The target was acylphosphatase from Roseobacteraceae.

Target sequence: MSEIMSARIHLTGHVESPDFPRWIARHAHKLGLDHVTTEQVPSGLQVTAVGAEEMLQALALGMSLGPESVLVETMTITTAACARQGR

Starting nanobody, numbered sequentially: QVQLVESGGGMVQPGGSLRLSCAASGFTFSNGPMSWVRRAPGKGPEWVSYIASSSGFTDYADSVKGRFTISRDNAKNTLYLQMNSLKPEDTALYYCARGYRGPNGGFGFIWGQGTQVTVSS

The predicted pose of the binder on its target:
């Protein structure tokens, strides 16, 4: 059985571009991740997603590079293994 | 001590092929996923391909699907990208990358320095 995780990812830096949440959603969709959210907060951008650990790692890699309109300075991730099938 | 070293880049005509390699050292290659990423002139970074640690899952950006093939040889600690039917828009600096659990409980990444691919004359 594949290990499913819930991830909460906090990005700091120059991450205010309005195209970044759209870019993230598209990338996450291609990786098969579910329950993808983005929220601009005063300290940066918060992203949540649910899926296989290796797919969450792929998303994190993509976001750390980001589109040309952003510069990610730090990224922190909190995960919970065996995320419940709750939404 | 931890290193990723890309090689195999070069100049090639449209329609040509190249095979990139990424030699890994200083960590357990077989227990984590690997990716290829590229940065074209005048464009932002683009994720190209991903391979899971088991090789049971691979995925590709739409722009390279059907032309590029990611593979890995865990016994040789090497990641590959076979690139066929190359187009001028594939011109970029190509990096391999490795995800791992970072020291702060999140995901970290190990990067190579990249290898240049140039399509066209």
């Amino acid at each position: 059985m594949s290990e499913i995780m819930s991830a909460r990812i906090h990005l700091t830096g120059h991450v205010e571009s309005p195209d970044f949440p759209r870019w993230i959603a598209r990338h996450a969709h291609k990786l098969g991740l579910d329950h993808v959210t983005t929220e601009q907060v005063p300290s940066g951008l918060q992203v949540t997603a649910v899926g296989a650990e290796e797919m969450l790692q792929a998303l994190a890699l993509g976001m750390s590079l980001g589109p040309e309109s952003v510069l990610v300075e730090t990224m922190t991730i909190t995960t919970a293994a065996c995320a419940r099938q709750g939404r | 001590q931890v290193q990723l070293v890309e090689s195999g880049g070069g100049m090639v005509q449209p329609g040509g092929s190249l095979r990139l390699s990424c030699a890994a050292s200083g960590f357990t290659f077989s227990n984590g996923p690997m990716s290829w990423v590229r940065r074209a002139p005048g464009k932002g970074p683009e994720w190209v391909s991903y391979i899971a640690s088991s090789s049971g899952f691979t995925d590709y950006a739409d722009s390279v699907k059907g032309r590029f093939t990611i593979s890995r040889d865990n016994a040789k600690n090497t990641l590959y990208l076979q690139m066929n039917s190359l187009k001028p828009e594939d011109t970029a600096l190509y990096y391999c990358a490795r995800g791992y659990r970072g020291p702060n409980g999140g995901f970290g990444f190990i990067w190579g320095q990249g290898t240049q691919v140039t399509v066209s004359s």

All structures and binding changes described here were computed by a predictive model, not measured.

## Round 1: F107Y

The CDR3 change F107Y weakened predicted binding. The nanobody's Phe107 had nestled among the target's Glu53, Leu56, Gln57, Ile77 and Thr79, whereas the tyrosine variant could not be placed reliably. A hydroxyl may be costly to bury in this partly hydrophobic patch. The starting design remained the template.

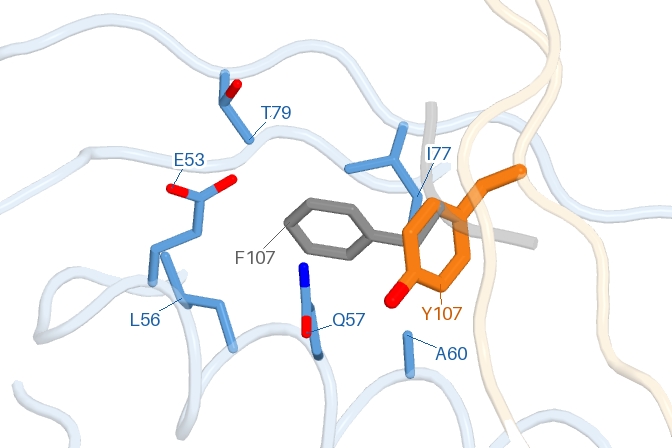
F107Y, with the old side chain in gray, the new one in orange, and target residues including Leu56, Ile77 and Thr79 in blue. In every panel, a dashed line is a polar contact in that particular model; the text follows the consensus of the predictions, so the two can differ.

## Round 2: F109V

With F109V, also in CDR3, predicted affinity was essentially unchanged, and the template was kept. Phenylalanine had reached the target's Ala60, Leu61 and Met75, while the smaller valine touched only Leu61. Elsewhere in the loop, Phe107 lost several contacts, but Arg101 and the Gly105 backbone engaged target Ile77, which may have compensated.

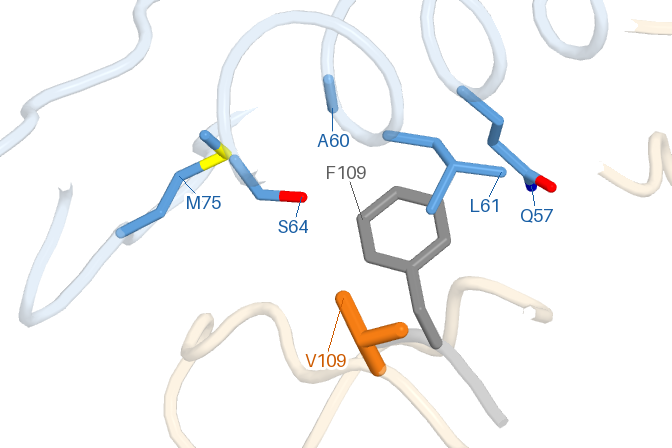
F109V beside the target's Ala60, Leu61 and Met75.

## Round 3: Y100R and R101G

Together, Y100R and R101G in CDR3 made a poorer predicted binder. Tyr100 had only grazed target Gln57, but Arg101 had formed a salt bridge with target Glu53. The variant had no dependable binding position. An arginine one place earlier may have been unable to replace that bridge, though neither change was tested alone.

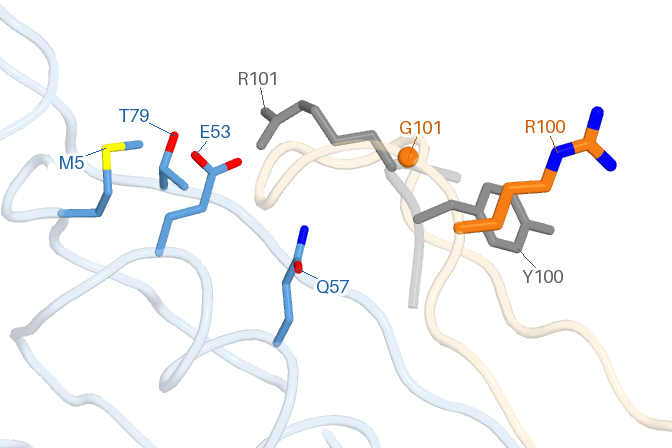
Y100R and R101G near the target's Met5, Glu53 and Gln57.

## Round 4: G105I

The G105I variant ranked lower than the template. Gly105 in CDR3 had made no consistent contact with the target, and the variant's placement was uncertain, so contacts did not explain the result. Glycine permits backbone shapes that branched isoleucine disfavors, and the loop may have needed one.

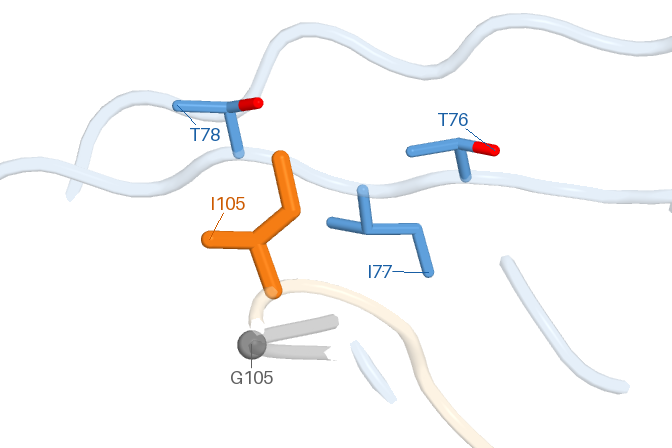
G105I alongside the target's Thr76, Ile77 and Thr78.

## Round 5: P33L

Predicted affinity increased greatly with P33L in CDR1, and this variant became the template. Proline had rested against Glu54 and Gln57 on a target helix, and leucine kept both contacts while also reaching Ala58. The nanobody's Tyr50 gained a hydrogen bond to the backbone of that alanine, and its Arg101 now packed against target Glu53. The longer nonpolar side chain probably seated the helix more snugly.

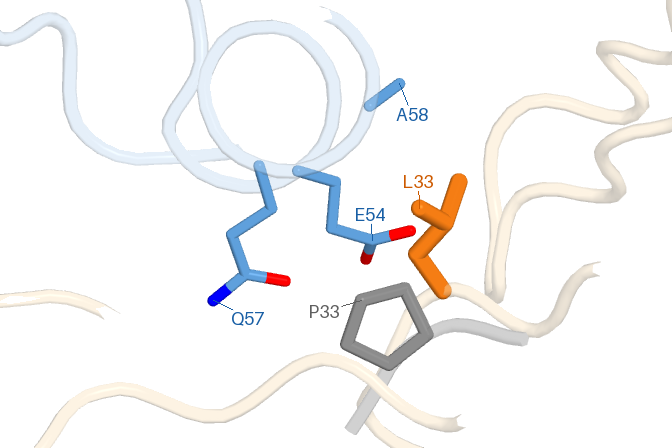
P33L against the target's Glu54, Gln57 and Ala58.

## Round 6: N31Y

Adding N31Y in CDR1 decreased predicted affinity. Asn31 had brushed target Glu54, while tyrosine found no lasting partner. The large ring apparently added nothing at the rim of the interface, although so small a contact loss did not fully explain the decline.

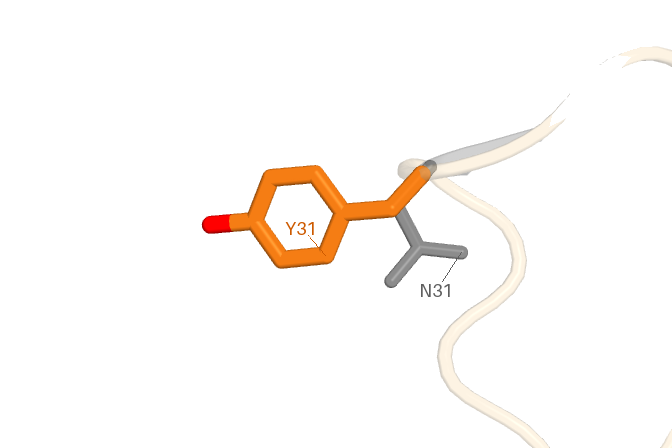
N31Y, with no target residue near enough to be drawn.

## Round 7: R101D

The modelled interface deteriorated sharply with R101D. Arginine had lain against the target's Met5 and Glu53, forming a salt bridge with the latter. Aspartate instead put a negative charge near that glutamate, probably turning attraction into repulsion. The nanobody also lost the Leu33 contact with target Gln57 and a hydrogen bond from the Gly105 backbone to target Thr79.

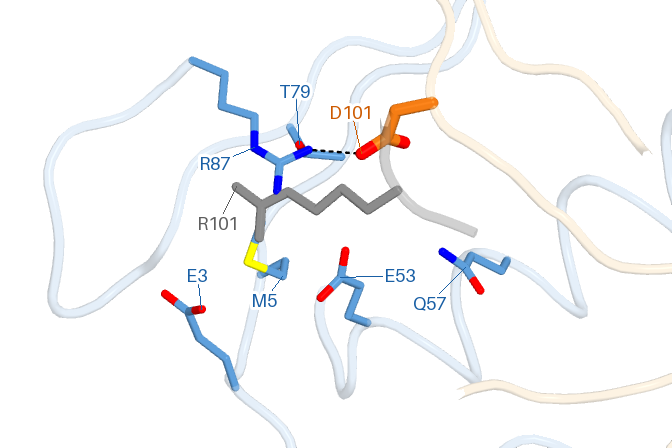
R101D near the target's Met5, Glu53 and Thr79.

## Round 8: L33K and Y50T

Combining L33K in CDR1 with Y50T in CDR2 gave much weaker predicted binding. Leu33 had covered the target's Glu54, Gln57 and Ala58. Tyr50 had packed against target His27, Leu31 and Ala58, with hydrogen bonds to His27 and the backbones of Ala58 and Gly62.

No trustworthy arrangement emerged for the variant. Lysine brought charge to a packing position and threonine lacked tyrosine's reach, so either or both could have been responsible.

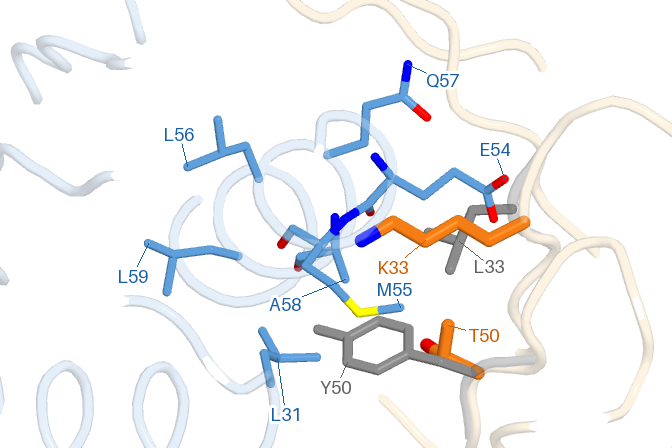
L33K and Y50T, overlaid on the template's pose, near the target's Leu31, Glu54, Gln57 and Ala58.

## Round 9: N31S and L33H

The CDR1 pair N31S and L33H ranked lower. Serine, like asparagine, only skimmed target Glu54. Histidine retained leucine's packing partners, and a backbone hydrogen bond formed with Glu54, so the contacts offered no clear cause. The polar, rigid ring may have fitted less comfortably, but its effect could not be separated from serine's.

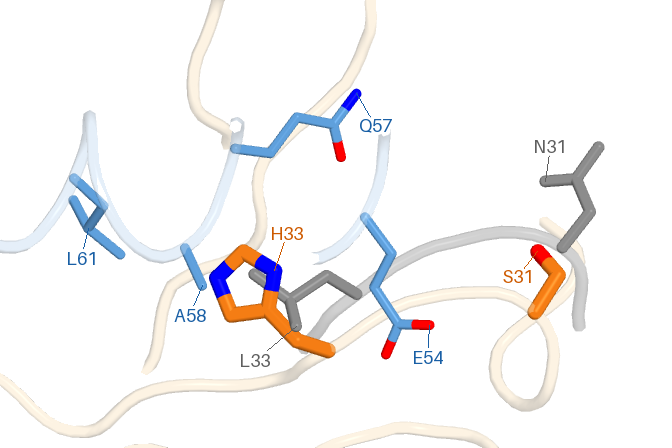
N31S and L33H with the target's Glu54, Gln57 and Ala58.

## Round 10: N31Y and Y100H

Predicted binding was weaker when N31Y was paired with Y100H. Tyr31 again had no stable partner, and His100 remained as marginal to target Gln57 as tyrosine had been. Elsewhere, Leu33 lost contact with Gln57, and the nanobody's Lys43 lost a salt bridge to target Glu68. Since N31Y alone had already ranked lower, this round said little about Y100H.

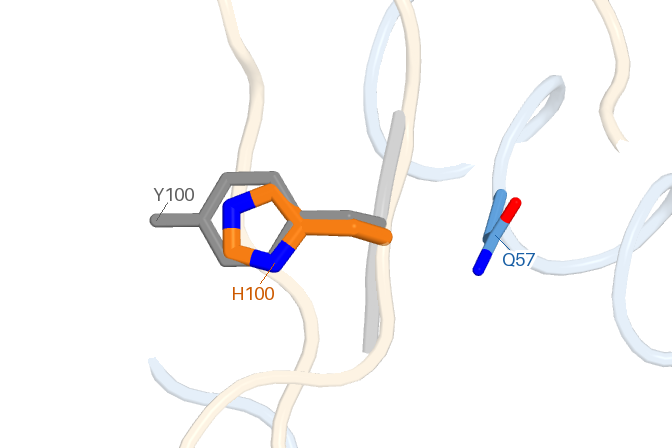
Y100H beside the target's Gln57.

## Round 11: Y100A and R101D

Y100A with R101D produced a far poorer predicted binder. Alanine preserved the faint contact with target Gln57, but aspartate replaced none of arginine's interactions with target Met5 and Glu53. R101D had caused a large decline by itself, so it was probably sufficient here too, even without a close approach of like charges.

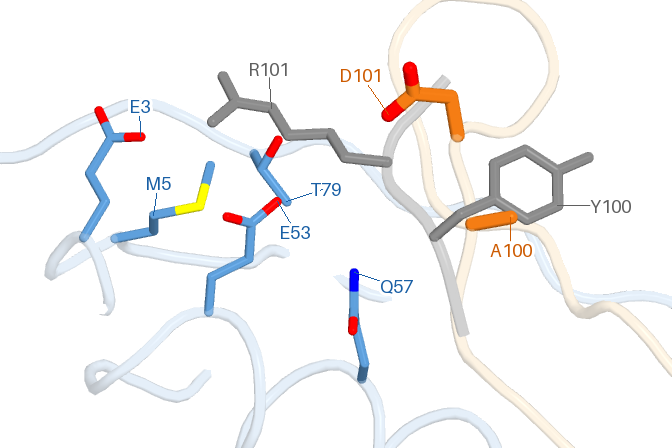
Y100A and R101D near the target's Met5, Glu53 and Gln57.

## Round 12: L33N

A large decrease in predicted affinity followed L33N. Asparagine still touched target Glu54 and hydrogen-bonded to Gln57, but it no longer packed against Gln57 or Ala58. The nanobody's Tyr50 also lost its contact with target Leu31 and its bond to the Ala58 backbone. Because asparagine is close to leucine in size, this suggested that nonpolar packing mattered more here than a new hydrogen bond.

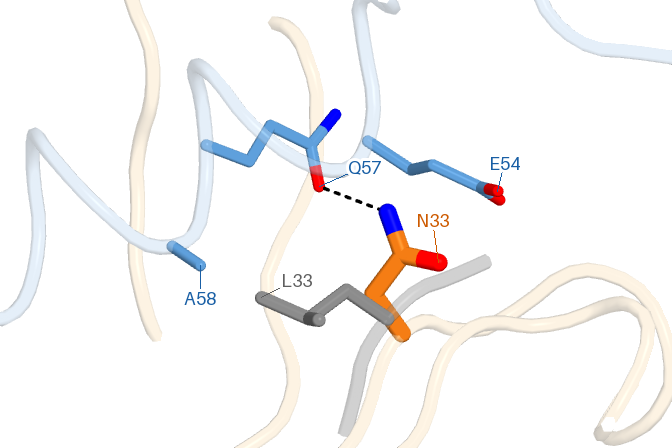
L33N facing the target's Glu54, Gln57 and Ala58.

## Round 13: D59Q and G99A

The modelled interface improved with D59Q in CDR2 and G99A in CDR3, and both joined Leu33 in the template. Asp59 had formed a salt bridge with target Lys30, whereas glutamine lay against that lysine and hydrogen-bonded to its backbone. Ala99 packed against target Gln57, which glycine had scarcely reached.

The nanobody's Lys65 also no longer sat near Lys30. Closer packing and reduced repulsion may have outweighed the lost salt bridge, but neither change could be credited individually.

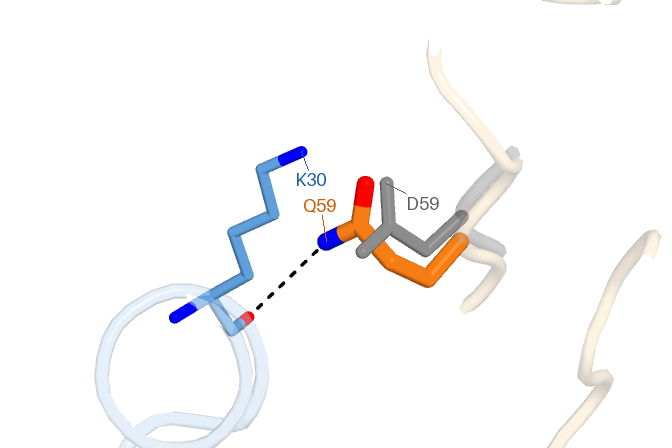
D59Q beside the target's Lys30.

## Round 14: L33K

On the new template, L33K alone ranked far lower. Leucine had fitted against the target's Glu54, Gln57 and Ala58, while the lysine variant yielded no reliable complex. Although a nearby glutamate might seem to invite a positive charge, the cost of burying lysine probably exceeded any attraction.

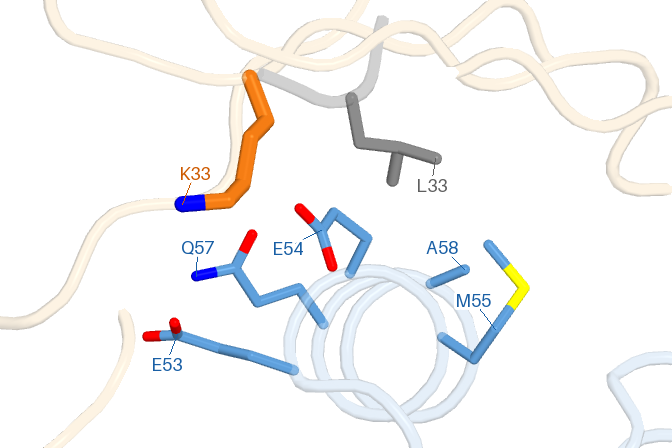
L33K near the target's Glu54, Gln57 and Ala58.

## Round 15: F57D

F57D in CDR2 led to weaker predicted binding. The phenylalanine ring had leaned on the target's Leu31 and Met55, and aspartate made no persistent contact. A short, charged side chain was presumably a poor match for these hydrophobic residues.

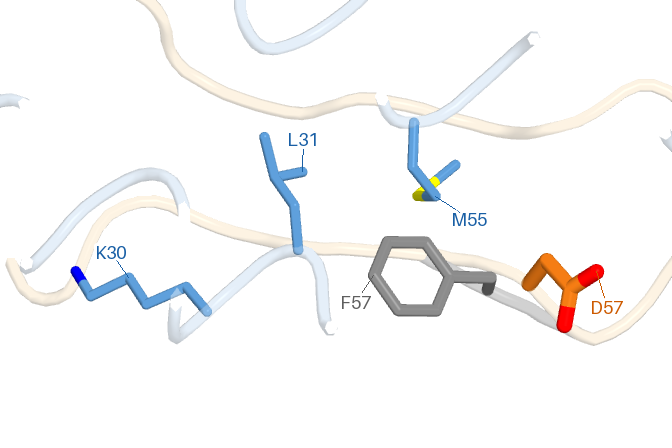
F57D with the target's Lys30, Leu31 and Met55.

## Round 16: R101L

Predicted affinity fell steeply with R101L, leaving the template as it was. Leucine touched the target's Gln57 and Ile77, but gave up arginine's Met5 contact and Glu53 salt bridge. The Gly105 backbone switched its hydrogen bond from target Thr79 to Ile77, and Leu33 lost contact with Gln57. As an uncharged replacement also fared badly, the salt bridge itself seemed important, perhaps for positioning CDR3.

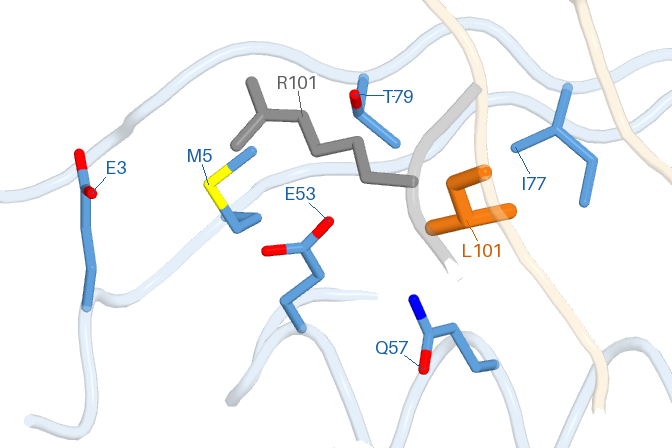
R101L among the target's Met5, Glu53, Gln57 and Ile77.

## The final design

The best design carried P33L, D59Q and G99A. It was a far better predicted binder than the starting nanobody, and its interface was modelled with confidence.

Final sequence: QVQLVESGGGMVQPGGSLRLSCAASGFTFSNGLMSWVRRAPGKGPEWVSYIASSSGFTQYADSVKGRFTISRDNAKNTLYLQMNSLKPEDTALYYCARAYRGPNGGFGFIWGQGTQVTVSS

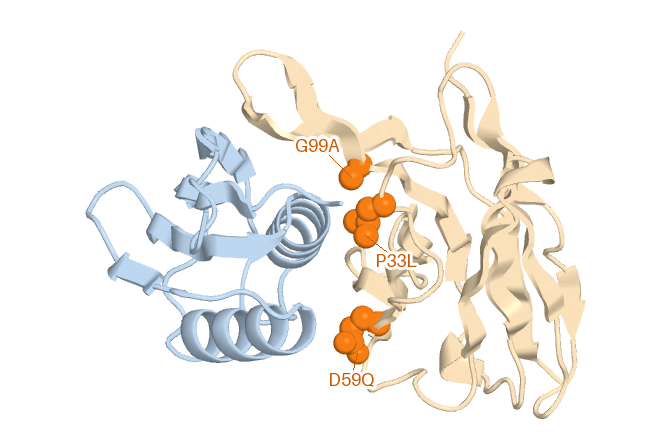
The whole complex, with the target in pale blue, the nanobody in pale orange, and the side chains from P33L, D59Q and G99A as orange spheres.

## What the target favored

The predictions favored nonpolar leucine at nanobody position 33, against the target helix bearing Glu54, Gln57 and Ala58, and arginine at 101 to pair with target Glu53. They preferred phenylalanine at 57, over target Leu31 and Met55, and at 107, beside target Leu56 and Ile77. Glutamine at 59 and alanine at 99, meeting target Lys30 and Gln57, were favored as a pair.

Tyr50 supplied both packing and hydrogen bonds, though it was never changed alone. The framework's Val37, Pro45, Trp47 and Trp111 covered target His27, Leu61 and Leu65 but were not varied. Position 109 tolerated the smaller, still hydrophobic valine.

The predictions argued against polar or charged side chains at 33, loss of the positive charge at 101, aspartate at 57, an added hydroxyl at 107, and bulky replacements at 31 or 105.